User: A single histidine sits in the site where this nanobody (VHH) meets its target, a DUF309 domain-containing protein from Bacillaceae.

The target is: MYPEEYIQYLVHFHADRDYFECHEVLEEYWKEADPRNKDSVWVGLILFAVSAYHHRRGNFKGAERTLRKSRSILDKVPLQLKELGISAREFTLLISGRLEGIAKGEPYSSPFIPLADHELASLCIRTAESLGLVWGSPSDLSDRMLIHRHSMRDRTDVILERKAAWDARNDTE

The starting binder is: QLQLVESGGGLVQAGGSMRLSCAASRNISSYVVGWHRQAPGKQRELVAKIYLYYTIYADSVKGRFTISRDNTKNTVYLQMNSLKVEDTAVYYCAAGQISGRFAYWGQGTQVTVSS

Predicted complex (target, then binder):
């Protein structure tokens, strides 16, 4: 059984391409599950999404830096990738190919994390459909809110929303 | 334990409007929150659900009902417009994980639409 935050990550990564939300949900989980392990598989997956975010925005240096860190972590944890239903071999090939493309200045294309667990893939597809989303959709590059989410969501309303979520979590203690 | 408390139900004339509220005892920003209803002699049915900025509506309420959330108050709303007698039901707020079933349920609030 997979963590809820991992399923959220996979749905956002492949259905709406909301890489900011990918980062948020796994960072929350990582802080609770293994907060000091910078070599955690979760950190590797977060950085993969962050690299896609930077690449989509045309920040090639940020995309390369974060993807190299992602690779260095994920290369050390192939069994953990397998436990997460990911083909470690195919993921390594995907990462290496994307690093080559970024170094050559190739434009962003929407990646697919290679899921070897068919039941996980089916669950994620059904979850996306239940939200009105389509698994495997490419990034909508005309959607300025999606592409520039941090810059547009770092306005007052986003900051207030984040603070309220933080305050509510701390108040339950 | 997540607790959900519905409010806002009551009697309203057909064609009228009403807003239901679902107050949560803790942060629900990561949950799927849904409104369900059960009319006399019928099975409980999903009316609307919300996750982040995604919303889903039953066909029978599209264009008339709007689900929304206020994360600063841990509250989800159902705005019901153009009410019909067939909307008469007990309305329940429910919450769960996006990949799972609704695990938390409120006690329900009665909505009665009179002609």
């Amino acid at each position: 059984m997979y963590p809820e935050e991992y399923i959220q990550y996979l749905v956002h990564f492949h259905a709406d391409r909301d890489y900011f939300e990918c980062h948020e949900v796994l960072e929350e989980y990582w802080k609770e599950a293994d907060p000091r392990n910078k070599d955690s598989v979760w950190v590797g997956l977060i950085l993969f999404a962050v690299s896609a975010y930077h690449h989509r925005r045309g920040n090639f240096k940020g995309a390369e830096r974060t993807l190299r860190k992602s690779r260095s972590i994920l290369d050390k944890v192939p069994l953990q990738l397998k436990e997460l239903g990911i083909s470690a071999r195919e993921f390594t090939l995907l990462i290496s190919g994307r690093l080559e493309g970024i170094a050559k200045g190739e434009p962003y294309s929407s990646p697919f994390i290679p899921l070897a667990d068919h039941e996980l893939a089916s669950l994620c597809i059904r979850t996306a459909e239940s939200l009105g989303l389509v698994w495997g959709s490419p990034s909508d590059l005309s959607d300025r809110m999606l592409i520039h989410r941090h810059s547009m969501r770092d306005r007052t309303d986003v900051i207030l929303e984040r603070k309220a979520a933080w305050d509510a979590r701390n108040d339950t203690e | 334990q997540l607790q959900l408390v519905e409010s806002g139900g009551g009697l309203v004339q057909a064609g009228g409007s009403m807003r239901l509220s679902c107050a949560a005892s803790r942060n629900i920003s990561s949950y799927v929150v849904g409104w369900h209803r059960q009319a006399p002699g019928k099975q409980r049915e999903l009316v609307a659900k919300i996750y982040l900025y995604y919303t889903i509506y039953a066909d029978s309420v599209k264009g008339r009902f709007t689900i929304s959330r206020d994360n600063t108050k841990n509250t989800v709303y159902l705005q019901m417009n153009s009410l019909k007698v067939e909307d008469t039901a007990v309305y329940y707020c429910a919450a769960g994980q996006i990949s799972g079933r609704f695990a938390y349920w409120g006690q329900g609030t009665q909505v009665t639409v009179s002609s």

What meets that histidine?

Expert: Binder Y51 lies against it and hydrogen-bonds to it. The histidine is target H12, on a helix, with each chain numbered sequentially and no antibody scheme applied. Every structure and outcome here is a computational prediction, not a measurement.

User: The first round is S30R in CDR1, where the binder's serine only grazes target Q8. Weaker or stronger?

Expert: Far stronger, by prediction, so this becomes the working design. R30 forms salt bridges with target E21 and E28, rests on V25 and hydrogen-bonds to Q8 through its backbone. A long, positive side chain probably suits this helix because it can reach both glutamates.

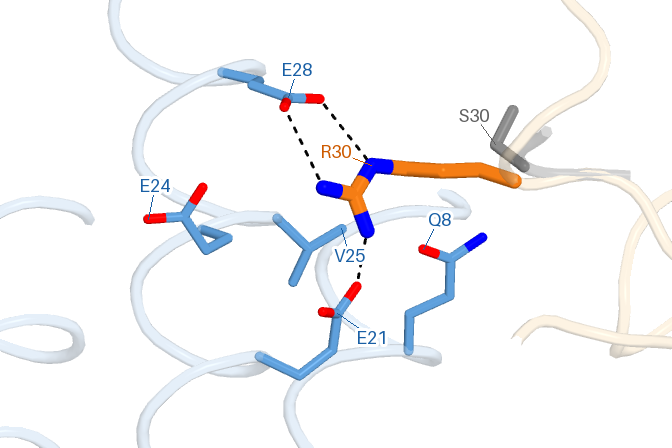
S30R, with the old side chain gray, the new one orange, and target Q8, E21, E24, V25 and E28 blue. Here and below, any dashes link polar atoms that lie close in one sampled model; the text follows the consensus of the predictions, so the two can differ.

User: Binder Q97 in CDR3 leans on target E4. If we swap in Q97K, does the hold differ?

Expert: Not really; the modelled hold is as before, and glutamine stays. The lysine touches E4 without forming a salt bridge, while binder S99 loses contact with target L123.

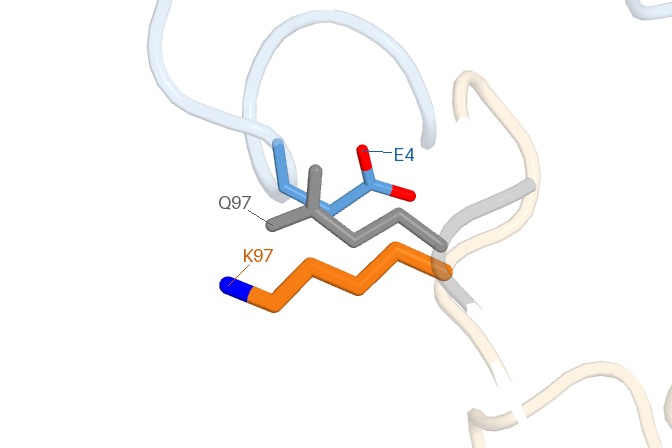
Q97K beside target E4.

User: In the working design, Y53 in CDR2 just brushes target D18, R149 and R153. Does Y53R make a weaker binder?

Expert: Not weaker; predicted stronger, in fact, and the change is kept. R53 makes salt bridges with target D16 and D18, which apparently outweigh having positive target R149 nearby. Binder Y51 also regains a hydrogen bond to target Q8.

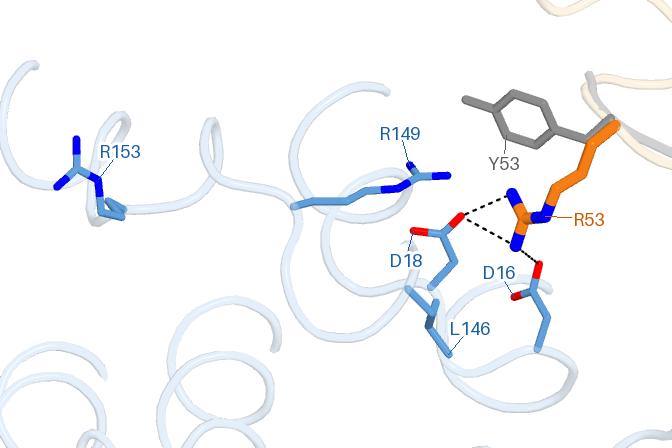
Y53R with target D16, D18, R149 and R153.

User: Binder L52 rests against target E21, and R53 has those bridges. Weaker or stronger with L52Y and R53F?

Expert: Weaker in the prediction, so neither is kept. Y52 touches target H12 as well as E21, but F53 has no salt bridges and only skims target R149. The lost charge pairing is a likely cause, though this round cannot separate the two changes.

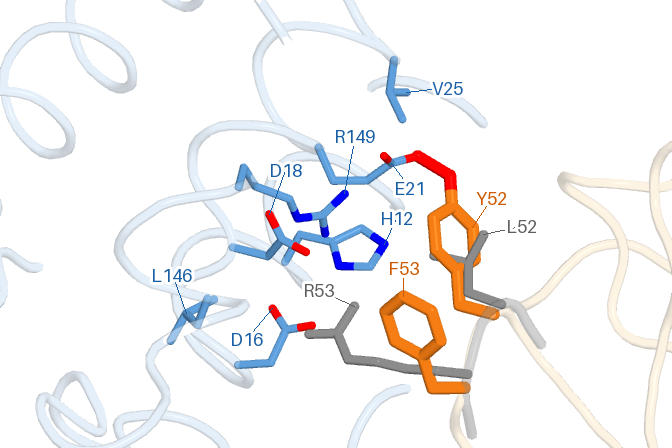
L52Y and R53F with target H12, D16, D18, E21 and R149.

User: Binder V32 in CDR1 scarcely reaches target L131, and Q97 sits against E4. With V32I and Q97L, is the hold any different?

Expert: Yes, it is expected to lose hold, and both are dropped. The new residues keep much the same contacts. Binder Y51 loses its hydrogen bond to target Q8, but little else accounts for the decline.

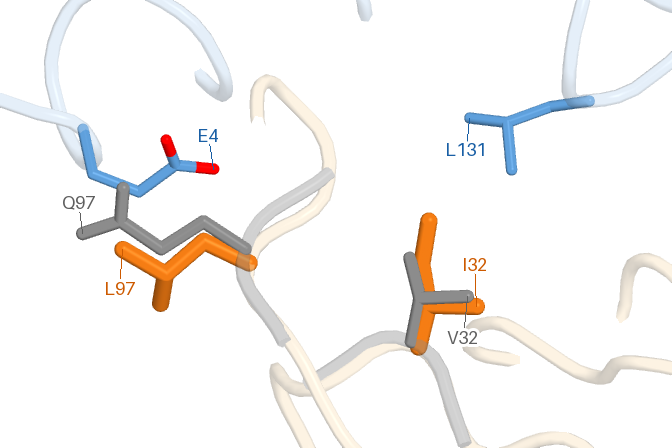
V32I and Q97L with target E4 and L131.

User: Might Q97D, replacing that same glutamine against target E4, weaken the binder?

Expert: Not weaker, just equivalent as computed, so Q97 remains. The aspartate puts negative charge beside E4, and binder S99 lets go of target E4 and L123. Binder I98 gains contact with target E4, V11 and L131, which may compensate.

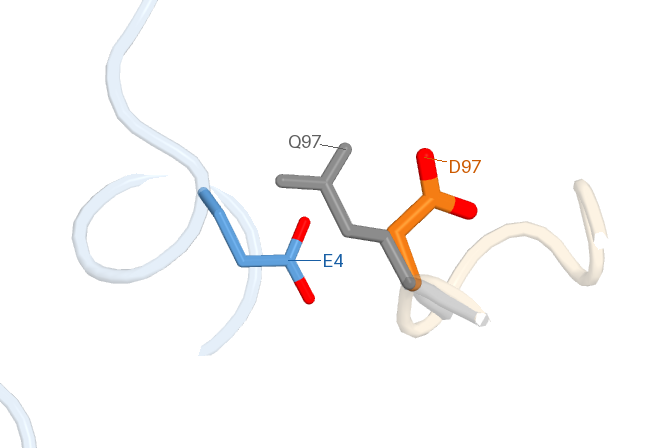
Q97D beside target E4.

User: Binder Y54 hydrogen-bonds to target D16 and lies against it and L133. Binder S99 hydrogen-bonds to target E4 and touches I7 and L123. Weaker or stronger with Y54R and S99N?

Expert: Far weaker, the prediction says, and both are discarded. R54 still touches L133 but trades D16 for a hydrogen bond to the backbone of target G132, and N99 retains only L123. Binder R53 also loses its bridge to D16. Disruption around that aspartate may be costly, though either change could contribute.

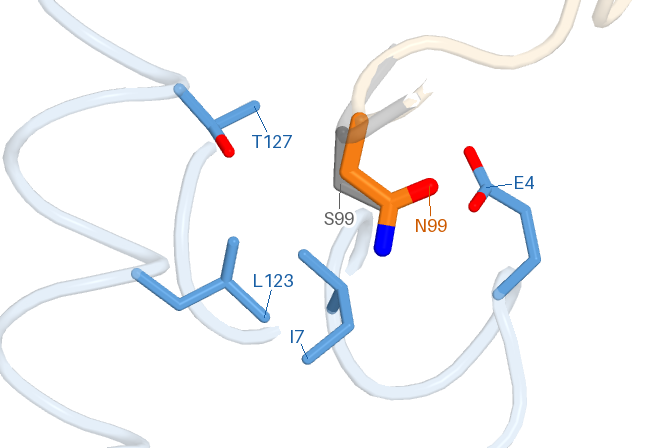
S99N with target E4, I7, L123 and T127.

User: Binder Y51 hydrogen-bonds to target Q8 and H12 and nestles against H12 and L131, while S99 meets target E4, I7 and L123. If we swap in Y51N and S99D, does the hold change?

Expert: Yes, the predicted hold falls sharply, and neither is kept. The variant cannot be placed reliably on the target, so its contacts are unknown. Removing a central aromatic ring and bringing an acid near E4 are both plausible causes.

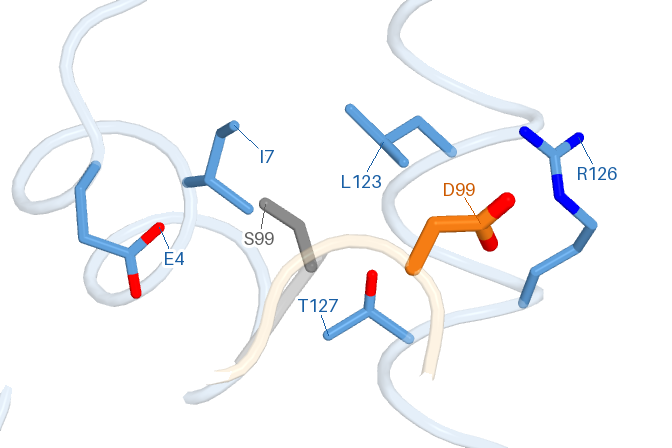
S99D laid onto the earlier design's pose, with target E4, I7, L123, R126 and T127.

User: With R53 now present, would Q97K, at the glutamine touching target E4, weaken binding?

Expert: No, it is modelled as equivalent, and the working design stands. The lysine again simply touches E4. Binder Y51 loses its hydrogen bond to target Q8, suggesting that this bond alone matters little.

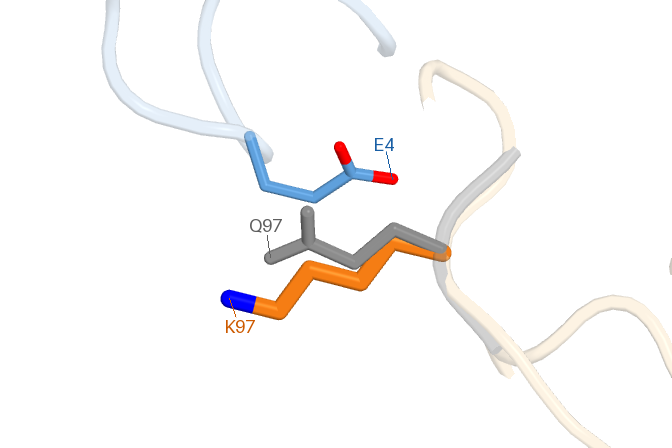
Q97K next to target E4.

User: Binder S29 in CDR1 has no lasting target contact, and V32 grazes target L131. Weaker or stronger with S29R and V32L?

Expert: Stronger, as predicted, and both enter the working design. R29 forms a salt bridge with target E21, while L32 still only grazes L131. Binder R30 regains its backbone hydrogen bond to target Q8 and I98 reaches target V11, although S99 releases target E4 and L123. Either the new bridge or a subtle resettling of the loops could be responsible.

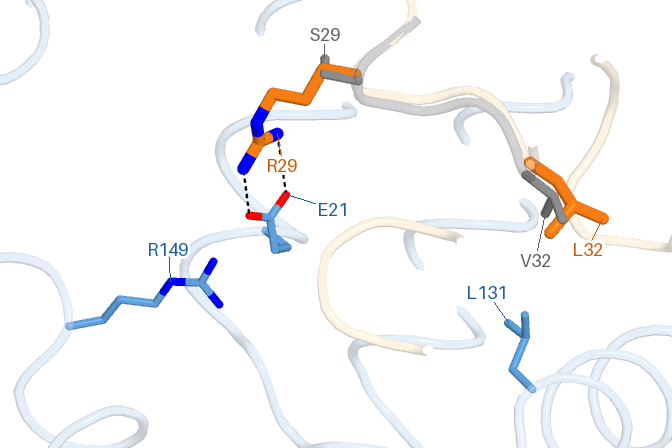
S29R and V32L with target E21, L131 and R149.

User: If R29N replaces the arginine bridging to target E21, does the binder hold differently?

Expert: Not really; the computed hold is about the same, and R29 stays. The asparagine makes no consistent contact, so that bridge looks dispensable. This hints that V32L matters more in the previous round, although its light contact does not explain why.

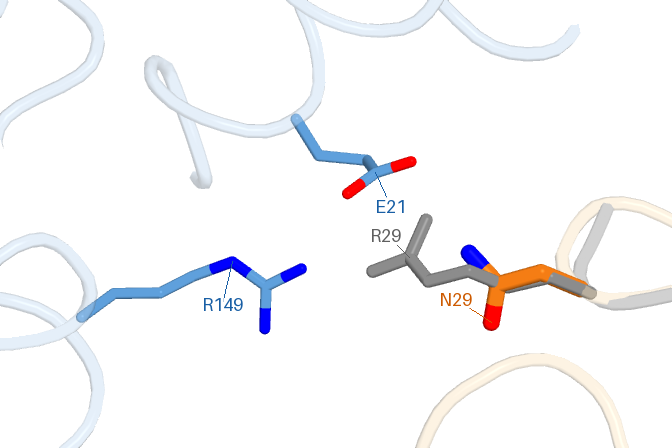
R29N with target E21 and R149.

User: Binder I56 in CDR2 lies against target L131. Can you tell me whether I56V weakens binding?

Expert: It is predicted to be equivalent, so isoleucine remains. Valine still reaches L131, and the extra carbon seems unnecessary.

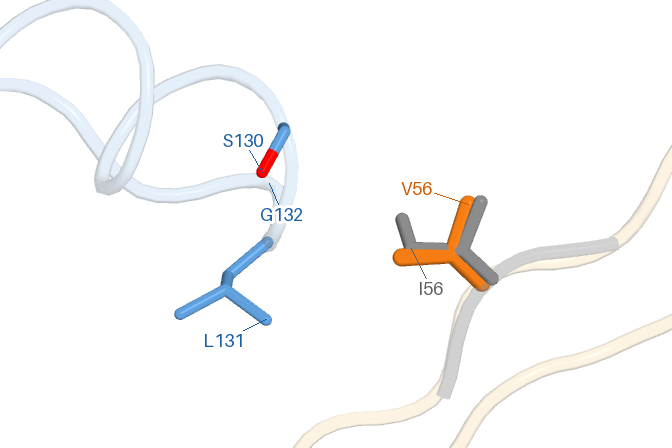
I56V with target S130, L131 and G132.

User: In CDR3, Q97 touches target E4 and F102 has no regular partner on the target. Weaker or stronger with Q97K and F102W?

Expert: Neither, by prediction, and the pair is set aside. K97 keeps the E4 contact, and W102 does not engage the target, so its larger ring probably has nothing to add.

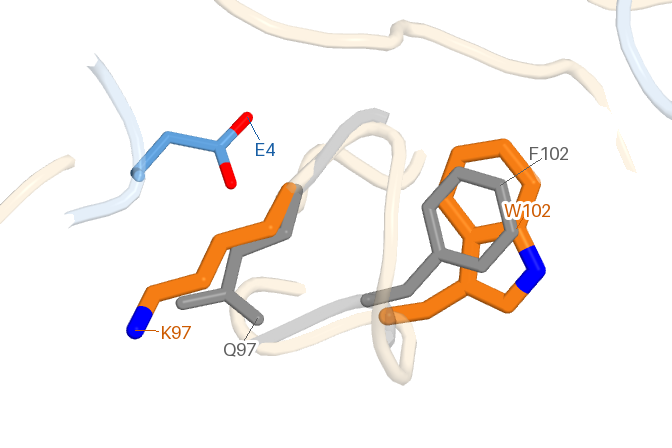
Q97K and F102W with target E4.

User: Binder R30 bridges to target E21 and E28, lies along E24 and V25, and has its backbone bond to Q8. Binder I98 touches target Q8, V11 and T127, with a backbone hydrogen bond to E4. Do R30K and I98W alter the hold?

Expert: Yes, the modelled hold is far weaker, and both are rejected. K30 retains only E28. W98 adds target L131 but loses the bond to E4, and binder Y51 loses its contacts with Q8. Lysine may be unable to span both glutamates as arginine's broad tip does, and tryptophan may crowd its neighbours, but their shares are unknown.

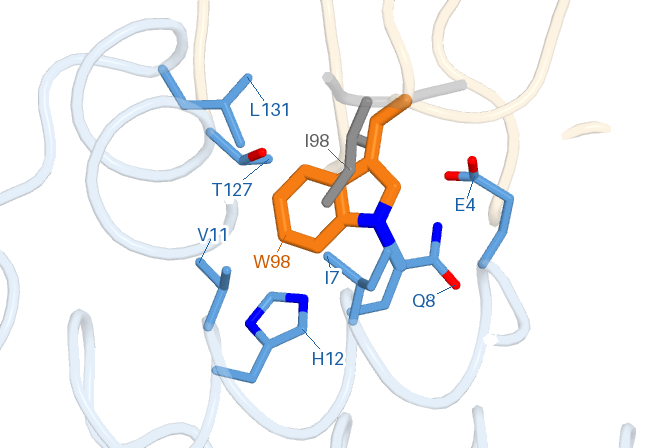
I98W with target E4, Q8, V11, T127 and L131.

User: Binder Q97 still rests on target E4. Does Q97D make this working design weaker?

Expert: Not weaker, just level in the prediction, so it is not adopted. D97 stays against E4 despite their like charges, perhaps because water screens the repulsion.

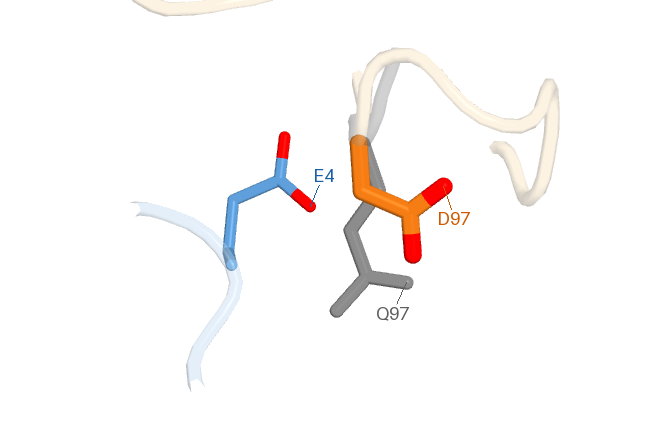
Q97D next to target E4.

User: Weaker or stronger with I56Q, at the isoleucine touching target L131?

Expert: Neither, as computed, and I56 stays. Glutamine keeps the contact and adds a hydrogen bond to the backbone of L131. That bond may only repay the cost of taking a polar group out of water.

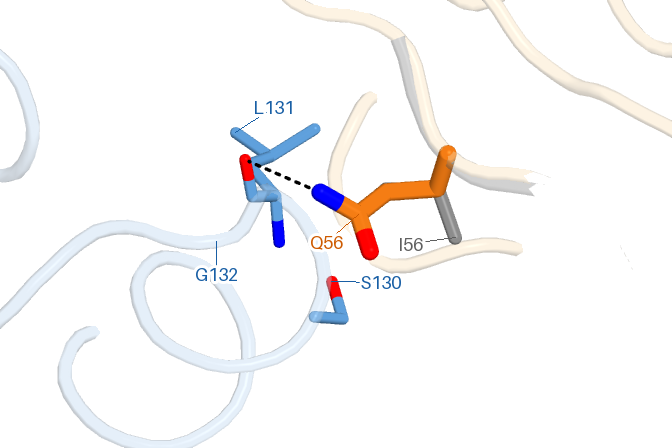
I56Q with target S130, L131 and G132.

User: Binder R101 in CDR3 makes no persistent target contact. If we swap in R101E, does the hold differ?

Expert: Not really; the expected hold is unchanged, and arginine is retained. Glutamate makes no stable contact either, so the reversed charge is probably too distant to matter.

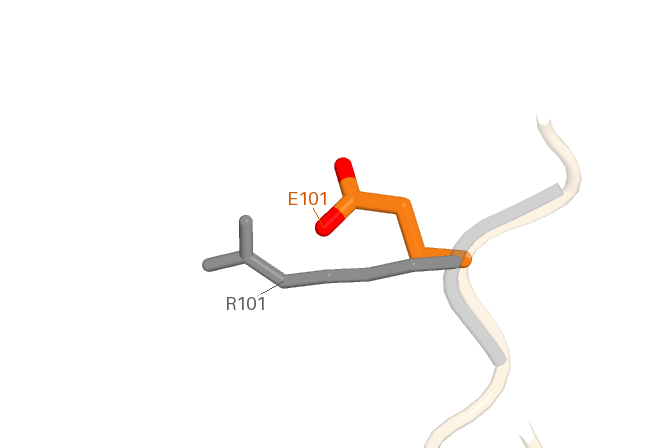
R101E, with no target residue close enough to draw.

User: Binder L32 brushes target L131, and R53 bridges to target D16 and D18. I wonder whether L32F with R53L makes a weaker binder.

Expert: Yes, a far weaker one by prediction, and neither is kept. F32 settles against L131, but L53 no longer engages the target. Binder K49 loses its hydrogen bond to the backbone of target S130, I56 leaves L131, and R30 leaves target E24, although S99 regains target E4 and I7. The missing bridges probably hurt, and the bulky ring may also displace its neighbours.

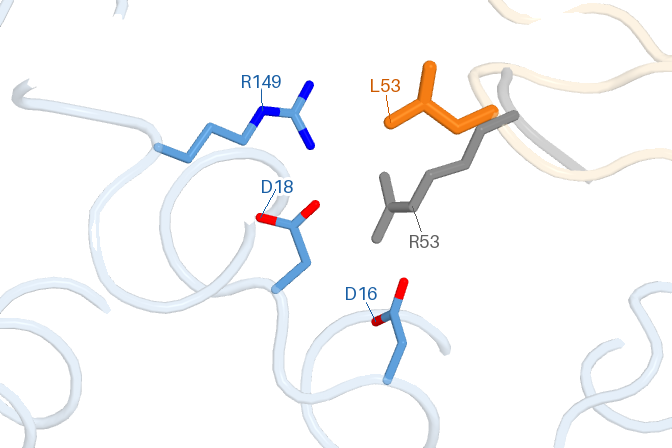
R53L with target D16, D18 and R149.

User: Which design comes out best overall?

Expert: The one carrying S29R, S30R, V32L and Y53R, which is predicted to bind far better than the start, with a confidently modelled interface.

Its sequence is: QLQLVESGGGLVQAGGSMRLSCAASRNIRRYLVGWHRQAPGKQRELVAKIYLRYTIYADSVKGRFTISRDNTKNTVYLQMNSLKVEDTAVYYCAAGQISGRFAYWGQGTQVTVSS

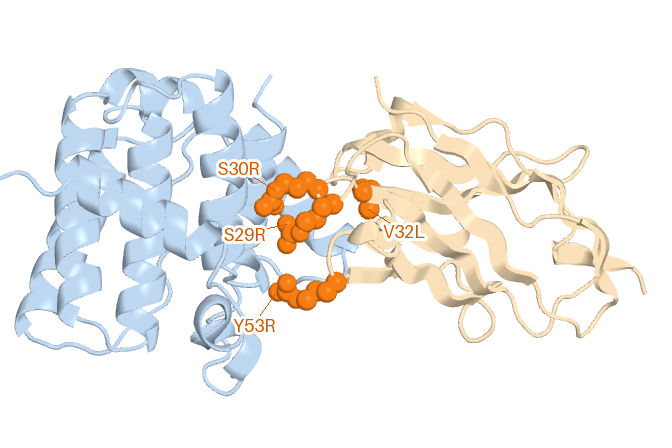
The whole final complex, with the target pale blue, the binder pale orange and the side chains that differ from the start as orange spheres.

User: What does this target want from a binder?

Expert: The predictions favor arginine where it can reach paired acids: binder R30 against target E21 and E28, and binder R53 against target D16 and D18. Each improves predicted binding as a single change. Positive charge is not rewarded everywhere, since it adds little at binder positions 29, 97 and 101.

The favored design also keeps binder Y51 against target H12 and L131, Y54 against target D16 and L133, and the hydrophobic I98 against target Q8, V11 and T127, with leucine at binder position 32. Evidence for these is less direct, because each is changed only alongside another residue. Binder position 56 accepts valine or glutamine, and 97 accepts lysine or aspartate.

The predictions argue against a hydrophobic residue at binder position 53, lysine at 30, loss of the tyrosine at 51 or 54, and large rings at 32 or 98, though all these warnings come from paired changes.